Side-chain replacements in an antibody against a Rieske domain

The target is a Rieske [2Fe-2S] domain from Burkholderia. Its site is built mainly from strands and a connecting loop, with further residues from other loops and a helix.

Target sequence: MSALINLPGVAGGRIDDVPFFNSVSQAIRLLSTYRACTGAGDHGAATVYRGDDGRFRCMFHRRCIELDQTIVYTKKDVRRWLVEWYPRVHEGSQA

Starting antibody Fv: VH: QVQLVQSGAEVKKPGASVKVSCKASGYTFTRRTLHWVRQAPGQGLEWMGYIQPAFGEAKYNEKFKGKATMTSDTSASTAYMELSSLRSDDTAVYYCARIDIDYEAFAYWGQGTTVTVSS VL: DIVMTQSPSTLSASVGDRVTITCKASQSINKYVAWYQQKPGKAPKLLISDASRLVSGVPSRFSGSGSGTEFTLTISSLQPDDFATYFCQQDSSTPSTFGQGTKLEIK

The two are predicted to dock like this:
């Protein structure tokens, strides 16, 4: 379990008890119970959380750079975004 | 195709503020961060922070907290940086820049905005 | 903050020369270095990412190498268009930081 800090769209900027996921389907199940979840690999992380407005905020980052960010309304849209971005946590900028 | 077009040069007195704009085109504005980088005369480059347009939130290099305020207007595909309480050492060229997601480095730069602070 | 130290600060060279610019990081940054070229009055231009990956459209005479704390940019045969200032940048840790620059001048 981890915490997320400095979060846009969250009062106090913090979500505690953030589980890690290892698959898109697991992430969707976790979001029924947890406000946020993170899928991390050697080459990046995909984070999904629910903001105070009830919408899902999705961000992919690698090192200290956010490569993609979006807001979606439904878990179906979260799944679509994760299918595109979660595999990249295992895909480095290979030379 | 990606273009970043910045507002024109500004001459300001100490104590004033300035707001620099960066209009983006050629990509979905809300899906990418827009970064600000400054270059003082004859100096190197300093990363200042970025705006996350989808979220309306900024992240700052600690050095520039309290000096810079980064915002965006998604309807205009434009990012802004306001510099407050200007001093002569705020004189610099200010660039907006965006990362290319394949190279993961700043491939796209605005033309720069010269801000001159003089009494 | 990670300090990026470039050397030399100024380099005088002739067309056709092989030149090497070095960047040292104050701590290990893996391969997370980019190199930029900047001409007077212009924005920086990205040349190399991930220490050694040449950006599309950049001439093949440019190359980069290194990992950990020491990185080099090499121009194998200097051309007139290459006289400019060069910067390295790390993005391994926030805040991202740049070297102070190397001015490459014609001899």
């Amino acid at each position: 379990m981890s915490a997320l800090i400095n979060l846009p769209g969250v009062a106090g900027g913090r979500i505690d008890d953030v589980p890690f996921f290892n698959s898109v389907s697991q992430a969707i199940r976790l979001l029924s119970t947890y406000r946020a979840c993170t899928g991390a690999g050697d080459h990046g992380a995909a984070t999904v959380y629910r903001g105070d407005d009830g919408r899902f905020r999705c961000m992919f980052h690698r090192r200290c750079i956010e490569l993609d960010q979006t807001i979606v309304y439904t878990k179906k849209d979260v799944r679509r975004w994760l299918v595109e971005w979660y595999p990249r946590v295992h895909e480095g900028s290979q030379a | 195709q990606v273009q970043l077009v910045q507002s024109g040069a500004e001459v300001k007195k100490p104590g004033a503020s300035v707001k620099v704009s960066c209009k983006a085109s050629g990509y979905t504005f809300t899906r990418r961060t827009l970064h600000w980088v400054r270059q003082a005369p004859g100096q190197g480059l300093e990363w200042m922070g970025y705006i996350q347009p989808a979220f309306g939130e900024a992240k700052y290099n600690e050095k520039f907290k309290g000096k810079a305020t980064m915002t965006s207007d998604t309807s205009a595909s434009t990012a802004y940086m306001e510099l407050s309480s200007l001093r002569s050492d705020d004189t610099a060229v200010y660039y907006c820049a965006r990362i290319d997601i394949d190279y993961e480095a700043f491939a796209y730069w605005g033309q720069g905005t010269t801000v001159t602070v003089s009494s | 903050d990670i300090v990026m130290t470039q050397s030399p600060s100024t380099l005088s060279a002739s067309v056709g020369d092989r030149v090497t610019i070095t960047c040292k990081a104050s701590q290990s940054i893996n391969k997370y270095v980019a190199w930029y070229q900047q001409k007077p009055g212009k924005a920086p231009k990205l040349l190399i990412s991930d220490a050694s990956r040449l950006v599309s459209g950049v001439p093949s005479r440019f190359s980069g190498s290194g990992s950990g704390t020491e990185f080099t940019l090499t121009i194998s045969s200097l051309q007139p268009d290459d006289f400019a200032t060069y910067f390295c940048q790390q993005d391994s840790s926030t805040p991202s930081t740049f070297g102070q620059g190397t001015k490459l001048e014609i001899k």

Residues are numbered sequentially along each chain, not by an antibody scheme. At the centre of the site, the target's stretch from Arg62 to Ile71 mixes charged and hydrophobic side chains. All structures and binding effects here are computed estimates, presumably reasonable but never measured.

Problem: The starting design is the current lead. How does it fare with arginine in place of heavy Thr33 and leucine in place of heavy Gln52?

Solution: The variant is predicted to bind far worse. Heavy Thr33 grazes target Glu66 and Gln69, and heavy Gln52 rests against that same glutamine. The variant cannot be placed reliably on the target, so its contacts are unknown. A long arginine may crowd the spot, but either replacement could be responsible.

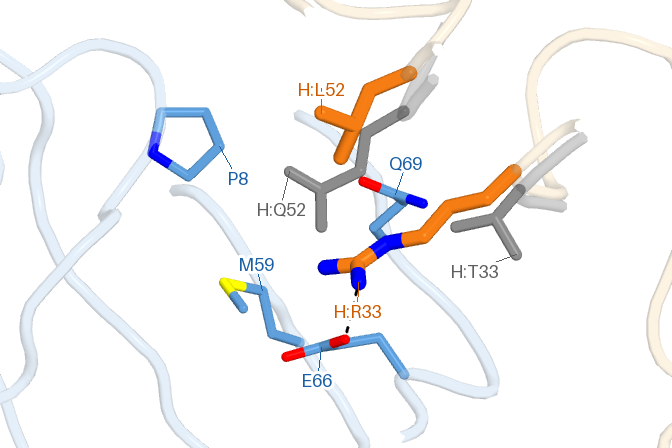
Leucine in place of heavy Gln52 and arginine in place of heavy Thr33, with old side chains gray, new ones orange, and target Pro8, Met59, Glu66 and Gln69 blue. In every panel, a dashed line is a polar contact in that particular model; a bond that most other predictions lack is treated as absent in the text.

Problem: What happens with serine in place of heavy Arg31 and leucine in place of light Thr94?

Solution: Predicted binding is far worse. Heavy Arg31 forms a salt bridge with target Asp68 and a backbone hydrogen bond with target Gln69, while light Thr94 only brushes target Cys64. The new arrangement is uncertain, but a short, neutral serine cannot form the salt bridge, making it the likelier cause.

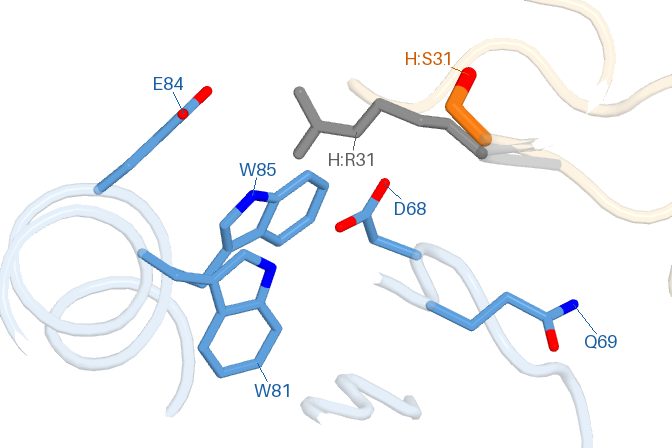
Serine in place of heavy Arg31, near target Asp68, Gln69 and Glu84.

Problem: What follows from methionine in place of heavy Gln52 and aspartate in place of heavy Glu104?

Solution: This variant is predicted to bind better and becomes the current lead. Methionine keeps the contact with target Gln69 and adds target Pro8, plausibly suiting a flexible, nonpolar side chain. Heavy Glu104 pairs with target Arg62 and Arg63 and touches target Leu67, whereas the shorter aspartate retains only the Arg63 bridge. Elsewhere, heavy Arg32 meets target Trp85, and heavy Thr33 and Glu57 gain hydrogen bonds to the target backbone. Neither replacement can be credited alone.

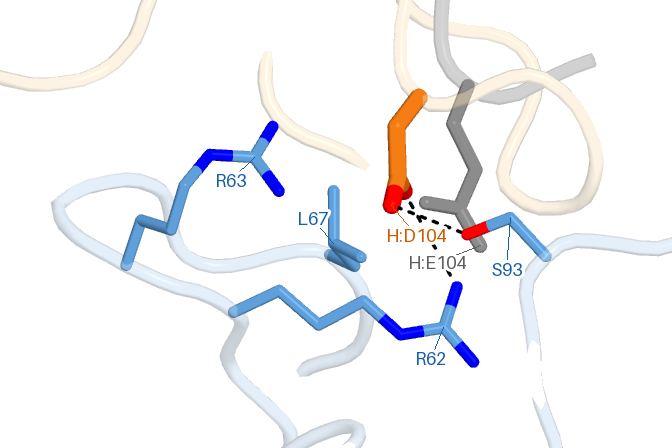
Aspartate in place of heavy Glu104, near target Arg62, Arg63 and Leu67.

Problem: How does the current lead respond to phenylalanine in place of heavy Met52 and threonine in place of light Asp91?

Solution: It is predicted to bind far worse. Heavy Met52 lies against target Pro8 and Gln69, and light Asp91 holds target Arg63 through a salt bridge and a backbone hydrogen bond. No dependable complex emerges afterwards. The rigid ring may fit poorly, and threonine lacks the charge that complements arginine.

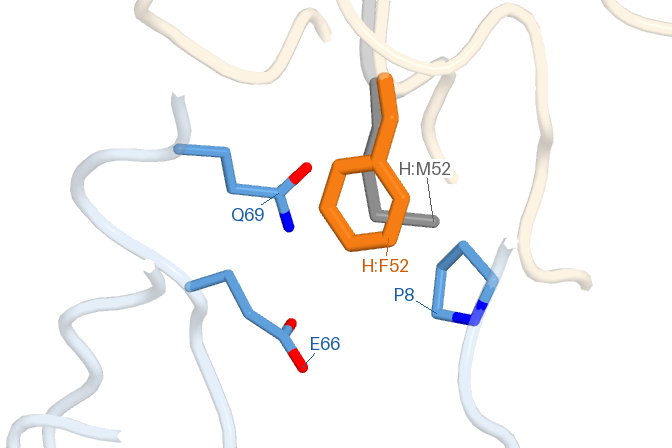
Phenylalanine in place of heavy Met52, near target Pro8, Glu66 and Gln69.

Problem: What about threonine in place of light Asp50 and tyrosine in place of light Asp91?

Solution: Far worse binding is predicted. Light Asp50 has only a glancing contact with target Ser93, while light Asp91 pairs with target Arg63. The variant's position is unresolved, but removing two negative charges near an arginine plausibly weakens the attraction, and tyrosine adds bulk.

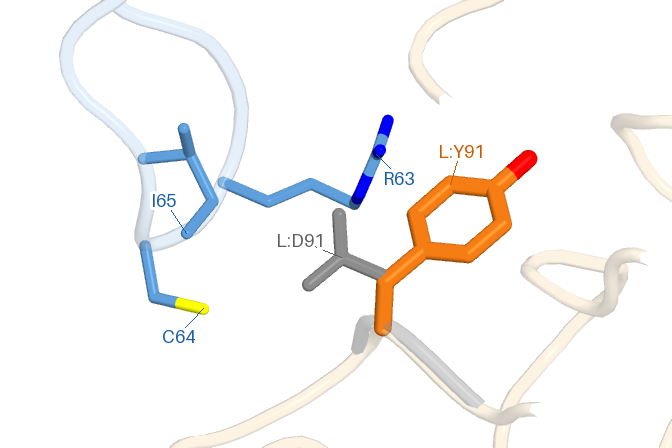
Tyrosine in place of light Asp91, overlaid on the earlier pose near target Arg63, Cys64 and Ile65.

Problem: What is the effect of tyrosine in place of heavy Glu57 and serine in place of light Arg53?

Solution: The variant is predicted to bind better, and both replacements carry forward. Tyrosine stays against target Pro8 but gives up glutamate's hydrogen bond to the backbone of target Gly9. Serine loses arginine's contacts with target Ser93, Gln94 and Ala95.

Neighbours shift too. Heavy Asp102 gains a backbone hydrogen bond with target Gln94, heavy Thr33 switches its bond from target Glu66 to Gln69, heavy Met52 trades target Pro8 for Glu66, and heavy Ala54 leaves target Gln69. Aromatic rings often sit well on proline, but this mixture of gains and losses offers no single explanation.

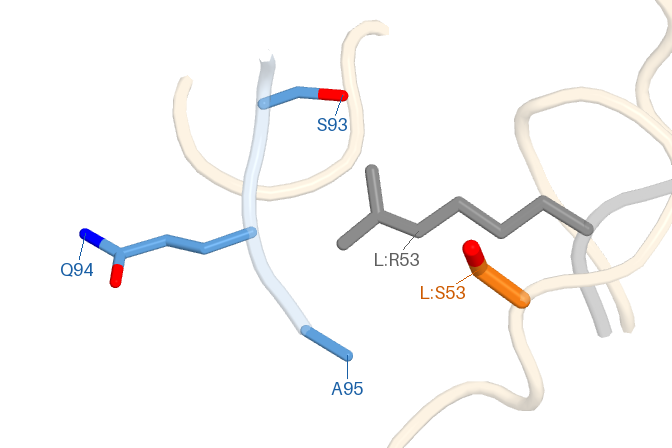
Serine in place of light Arg53, near target Ser93, Gln94 and Ala95.

Problem: How does a variant with serine in place of heavy Arg31 and arginine in place of heavy Tyr103 compare?

Solution: It is predicted to bind far worse, with no trustworthy placement. Serine again removes the charge that pairs with target Asp68. Heavy Tyr103 only skims target Gln94, so it has little contact to lose, although arginine there could bring a penalty of its own.

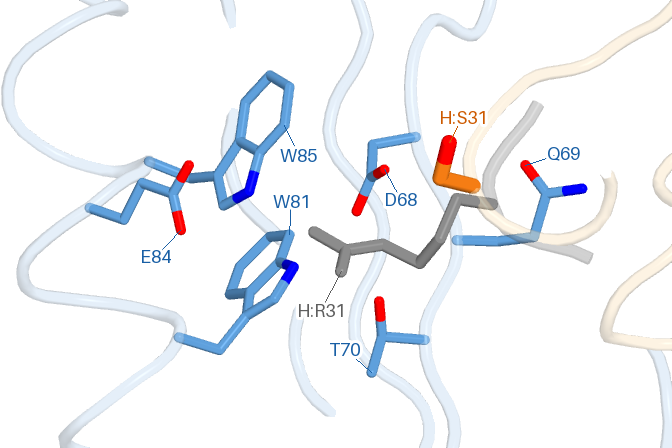
Serine in place of heavy Arg31, near target Asp68, Gln69 and Trp85.

Problem: What comes of leucine in place of heavy Ile99 and threonine in place of light Asp91?

Solution: Predicted binding is worse. Leucine keeps isoleucine's contact with target Ile65 and adds target Leu67. Threonine makes a backbone hydrogen bond to target Arg63, but loses aspartate's salt bridge to it and the contact with target Ile65. The missing charge pair probably outweighs the added packing.

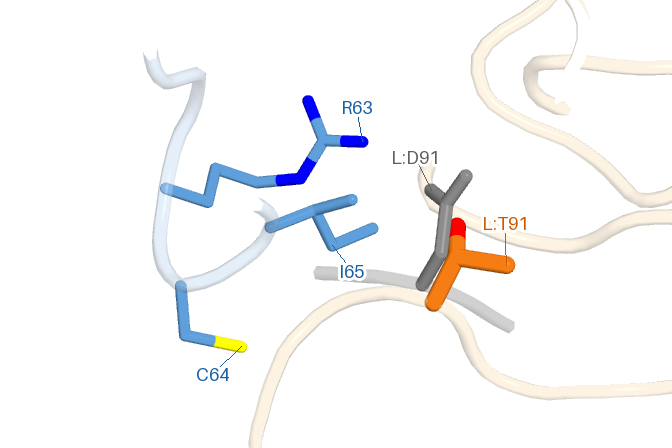
Threonine in place of light Asp91, near target Arg63, Cys64 and Ile65.

Problem: What happens with threonine in place of heavy Arg31 and isoleucine in place of heavy Phe55?

Solution: This variant is predicted to bind far worse. Heavy Arg31 pairs with target Asp68, and the heavy Phe55 ring spreads across target Pro8, Arg57, Met59, Gln69 and Ile71. The new contacts are uncertain, but threonine has no charge and isoleucine probably covers less of that patch.

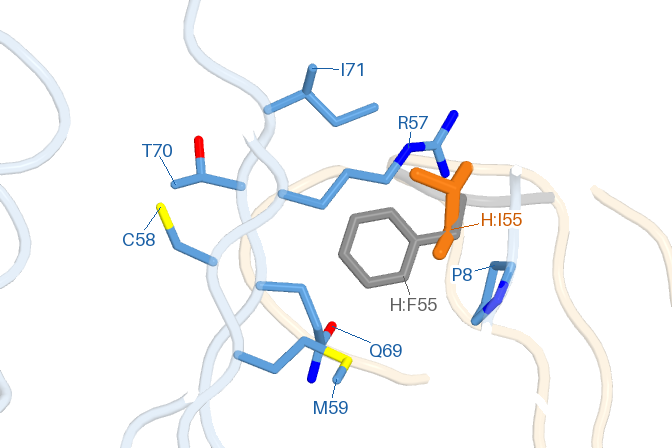
Isoleucine in place of heavy Phe55, overlaid on the earlier pose near target Pro8, Arg57, Met59 and Ile71.

Problem: What if isoleucine in place of heavy Phe55 comes with tryptophan in place of heavy Tyr57?

Solution: The prediction is again far worse binding, without a settled complex. Both original rings touch target Pro8. Heavy Arg31 is intact this time, which strengthens the suspicion that the phenylalanine matters, though the larger tryptophan may also intrude.

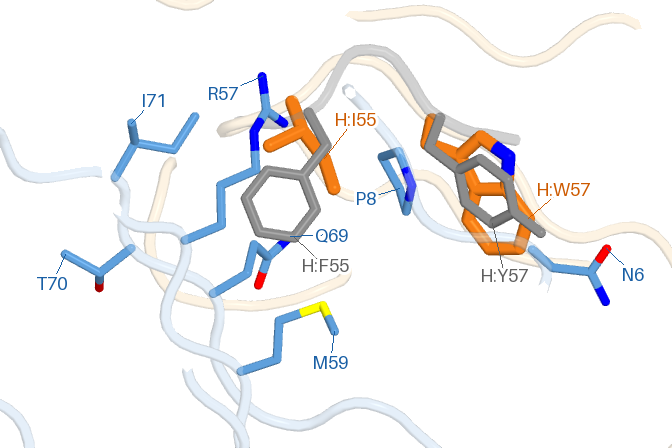
Isoleucine in place of heavy Phe55 and tryptophan in place of heavy Tyr57, near target Pro8, Met59 and Ile71.

Problem: How do valine in place of heavy Arg32 and glutamine in place of light Tyr32 affect the current lead?

Solution: They make predicted binding far worse. Heavy Arg32 also forms a salt bridge with target Asp68, and light Tyr32 leans on target Arg63. The variant's geometry is too uncertain to read. Losing either the positive charge or the aromatic face beside arginine could account for the result.

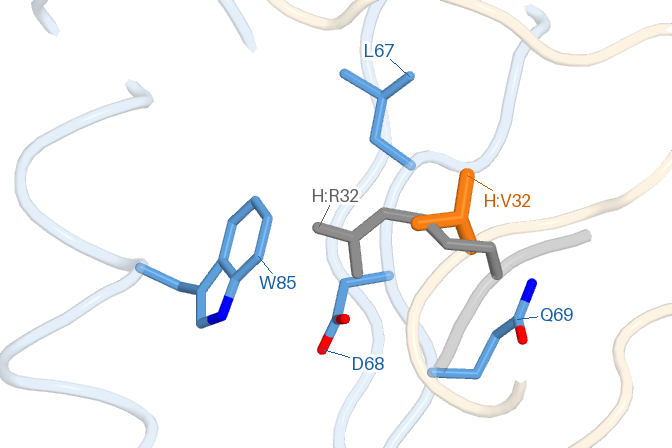
Valine in place of heavy Arg32, near target Leu67, Asp68 and Trp85.

Problem: What follows from leucine in place of light Thr94 and phenylalanine in place of light Ser96?

Solution: Better binding is predicted, and this variant becomes the current lead. Threonine scarcely reaches target Cys64, and serine has no consistent partner. Leucine now sits against that cysteine, phenylalanine covers both it and target Ile65, and light Asp91 regains a backbone hydrogen bond to target Arg63. Larger nonpolar side chains appear to bury this hydrophobic spot, although their separate shares are unknown. Leucine's presence here also points toward heavy Ser31 as the second variant's problem.

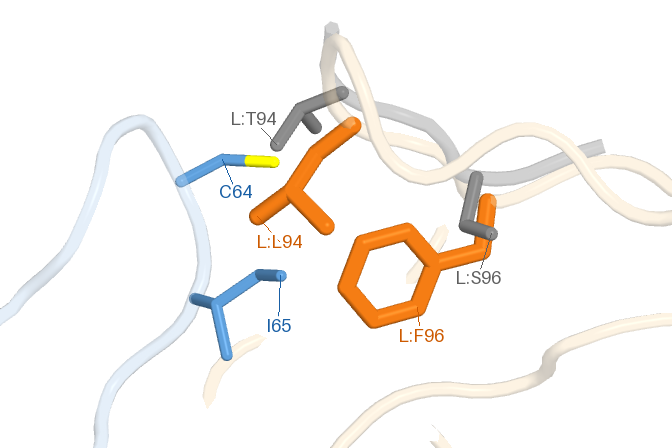
Leucine in place of light Thr94 and phenylalanine in place of light Ser96, near target Cys64 and Ile65.

Problem: What about threonine in place of both heavy Arg32 and heavy Met52?

Solution: The variant is predicted to bind far worse. Heavy Thr32 exchanges the salt bridge with target Asp68 for a hydrogen bond to the backbone of target Leu67. Heavy Thr52 still touches target Gln69 but no longer Glu66, and heavy Thr33 loses its bond to target Gln69. The shorter side chains apparently cannot make up for the lost charge and reach.

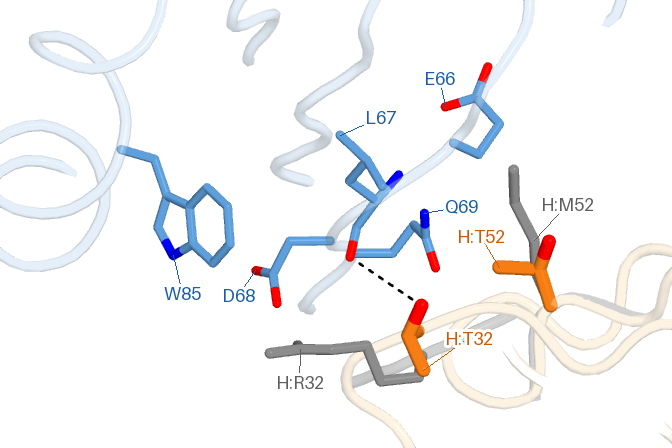
Threonine in place of heavy Arg32 and Met52, near target Glu66, Leu67, Asp68 and Gln69.

Problem: What is the effect of glutamate in place of heavy Asp102 and serine in place of light Phe96?

Solution: Binding is predicted to be far worse. Aspartate's backbone hydrogen bond with target Gln94 gives way to faint contacts with target Arg88 and Ser93 through Ala95. Serine loses the ring's hold on target Cys64 and Ile65. Heavy Met52 also leaves target Glu66 and heavy Asp104 releases target Ser93, while heavy Arg32 gains a bond to the backbone of target Leu67. Both replacements plausibly contribute.

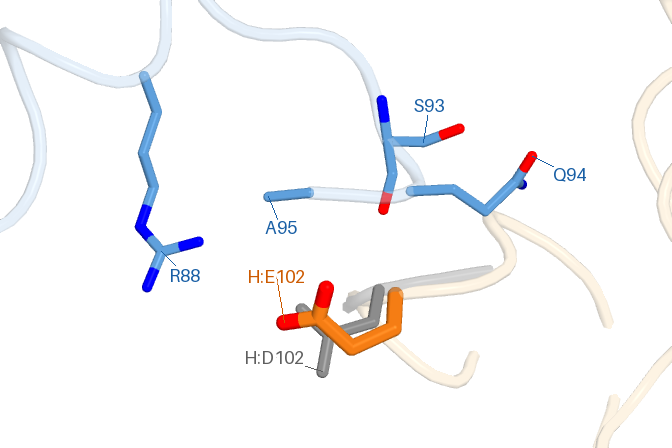
Glutamate in place of heavy Asp102, near target Arg88, Ser93, Gln94 and Ala95.

Problem: How does a variant with leucine in place of heavy Tyr57 and asparagine in place of light Asp50 fare?

Solution: It is predicted to bind worse. Leucine touches target Pro8 as tyrosine does, and asparagine preserves the hydrogen bond to target Ser93, so the contacts do not explain the decline. The ring or the negative charge may help in subtler ways.

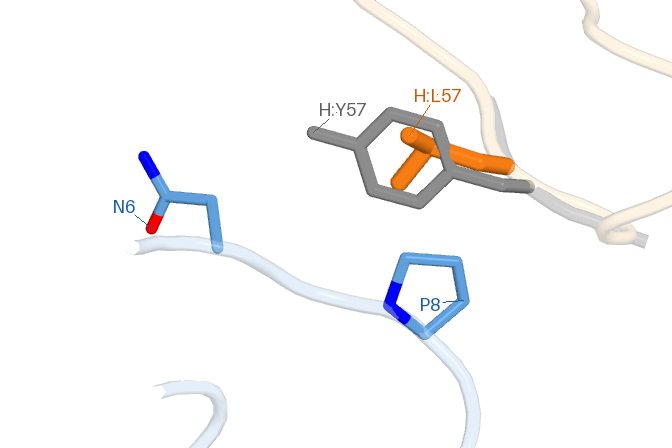
Leucine in place of heavy Tyr57, near target Asn6 and Pro8.

Problem: What happens with serine in place of heavy Arg31 and glycine in place of heavy Asp104?

Solution: Far worse binding is predicted. In the current lead, heavy Arg31 bridges to target Asp68 and Glu84, while heavy Asp104 pairs with target Arg62 and hydrogen-bonds to target Ser93. The variant has no reliable orientation. Both charges are gone, and glycine may also loosen its loop.

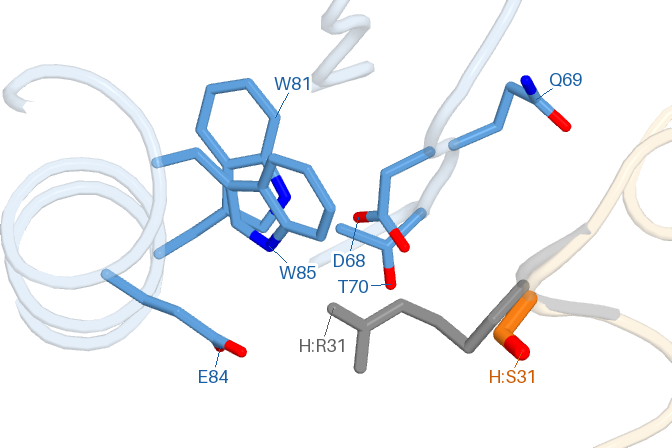
Serine in place of heavy Arg31, overlaid on the earlier pose near target Asp68, Gln69 and Glu84.

The best design overall is the twelfth variant, which is predicted to bind far better than the start. It carries heavy Met52, Tyr57 and Asp104 with light Ser53, Leu94 and Phe96.

Final sequence: VH: QVQLVQSGAEVKKPGASVKVSCKASGYTFTRRTLHWVRQAPGQGLEWMGYIMPAFGYAKYNEKFKGKATMTSDTSASTAYMELSSLRSDDTAVYYCARIDIDYDAFAYWGQGTTVTVSS VL: DIVMTQSPSTLSASVGDRVTITCKASQSINKYVAWYQQKPGKAPKLLISDASSLVSGVPSRFSGSGSGTEFTLTISSLQPDDFATYFCQQDSSLPFTFGQGTKLEIK

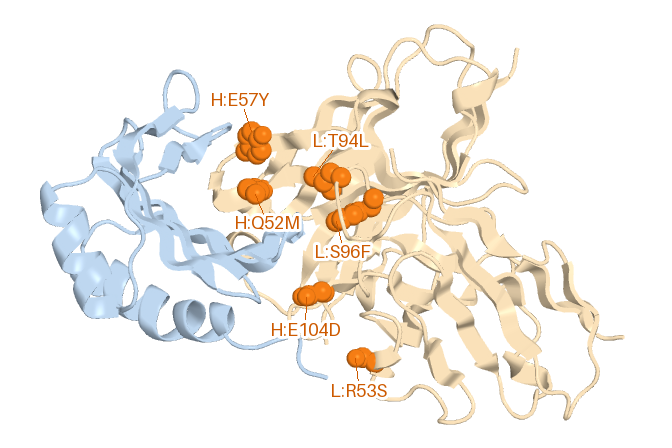
The whole final complex, with the target pale blue, the binder pale orange and side chains that differ from the start as orange spheres.

The predictions favor a binder that matches the target's charges locally. Arginines at heavy 31 and 32 meet target Asp68, with the first also reaching target Glu84. Aspartates at heavy 104 and light 91 meet target Arg62 and Arg63, and light Tyr32 lies against the latter.

They also favor nonpolar cover around those pairs. Heavy Phe55 spans the patch around target Pro8, Met59 and Ile71, with aromatic heavy Tyr57 on the proline and flexible heavy Met52 against target Glu66 and Gln69. Light Leu94, light Phe96 and heavy Ile99 together cover target Cys64 and Ile65, while heavy Ile101 meets target Leu67 and Trp85. Light Asp50 and the backbone of heavy Asp102 hydrogen-bond to the target's tail.

Because the replacements come in pairs, single-position preferences remain inferences. With that caution, the predictions argue against neutralizing the salt bridges, shrinking the rings at heavy 55 and light 96, or putting bulky side chains at heavy 33 and 52 or light 91.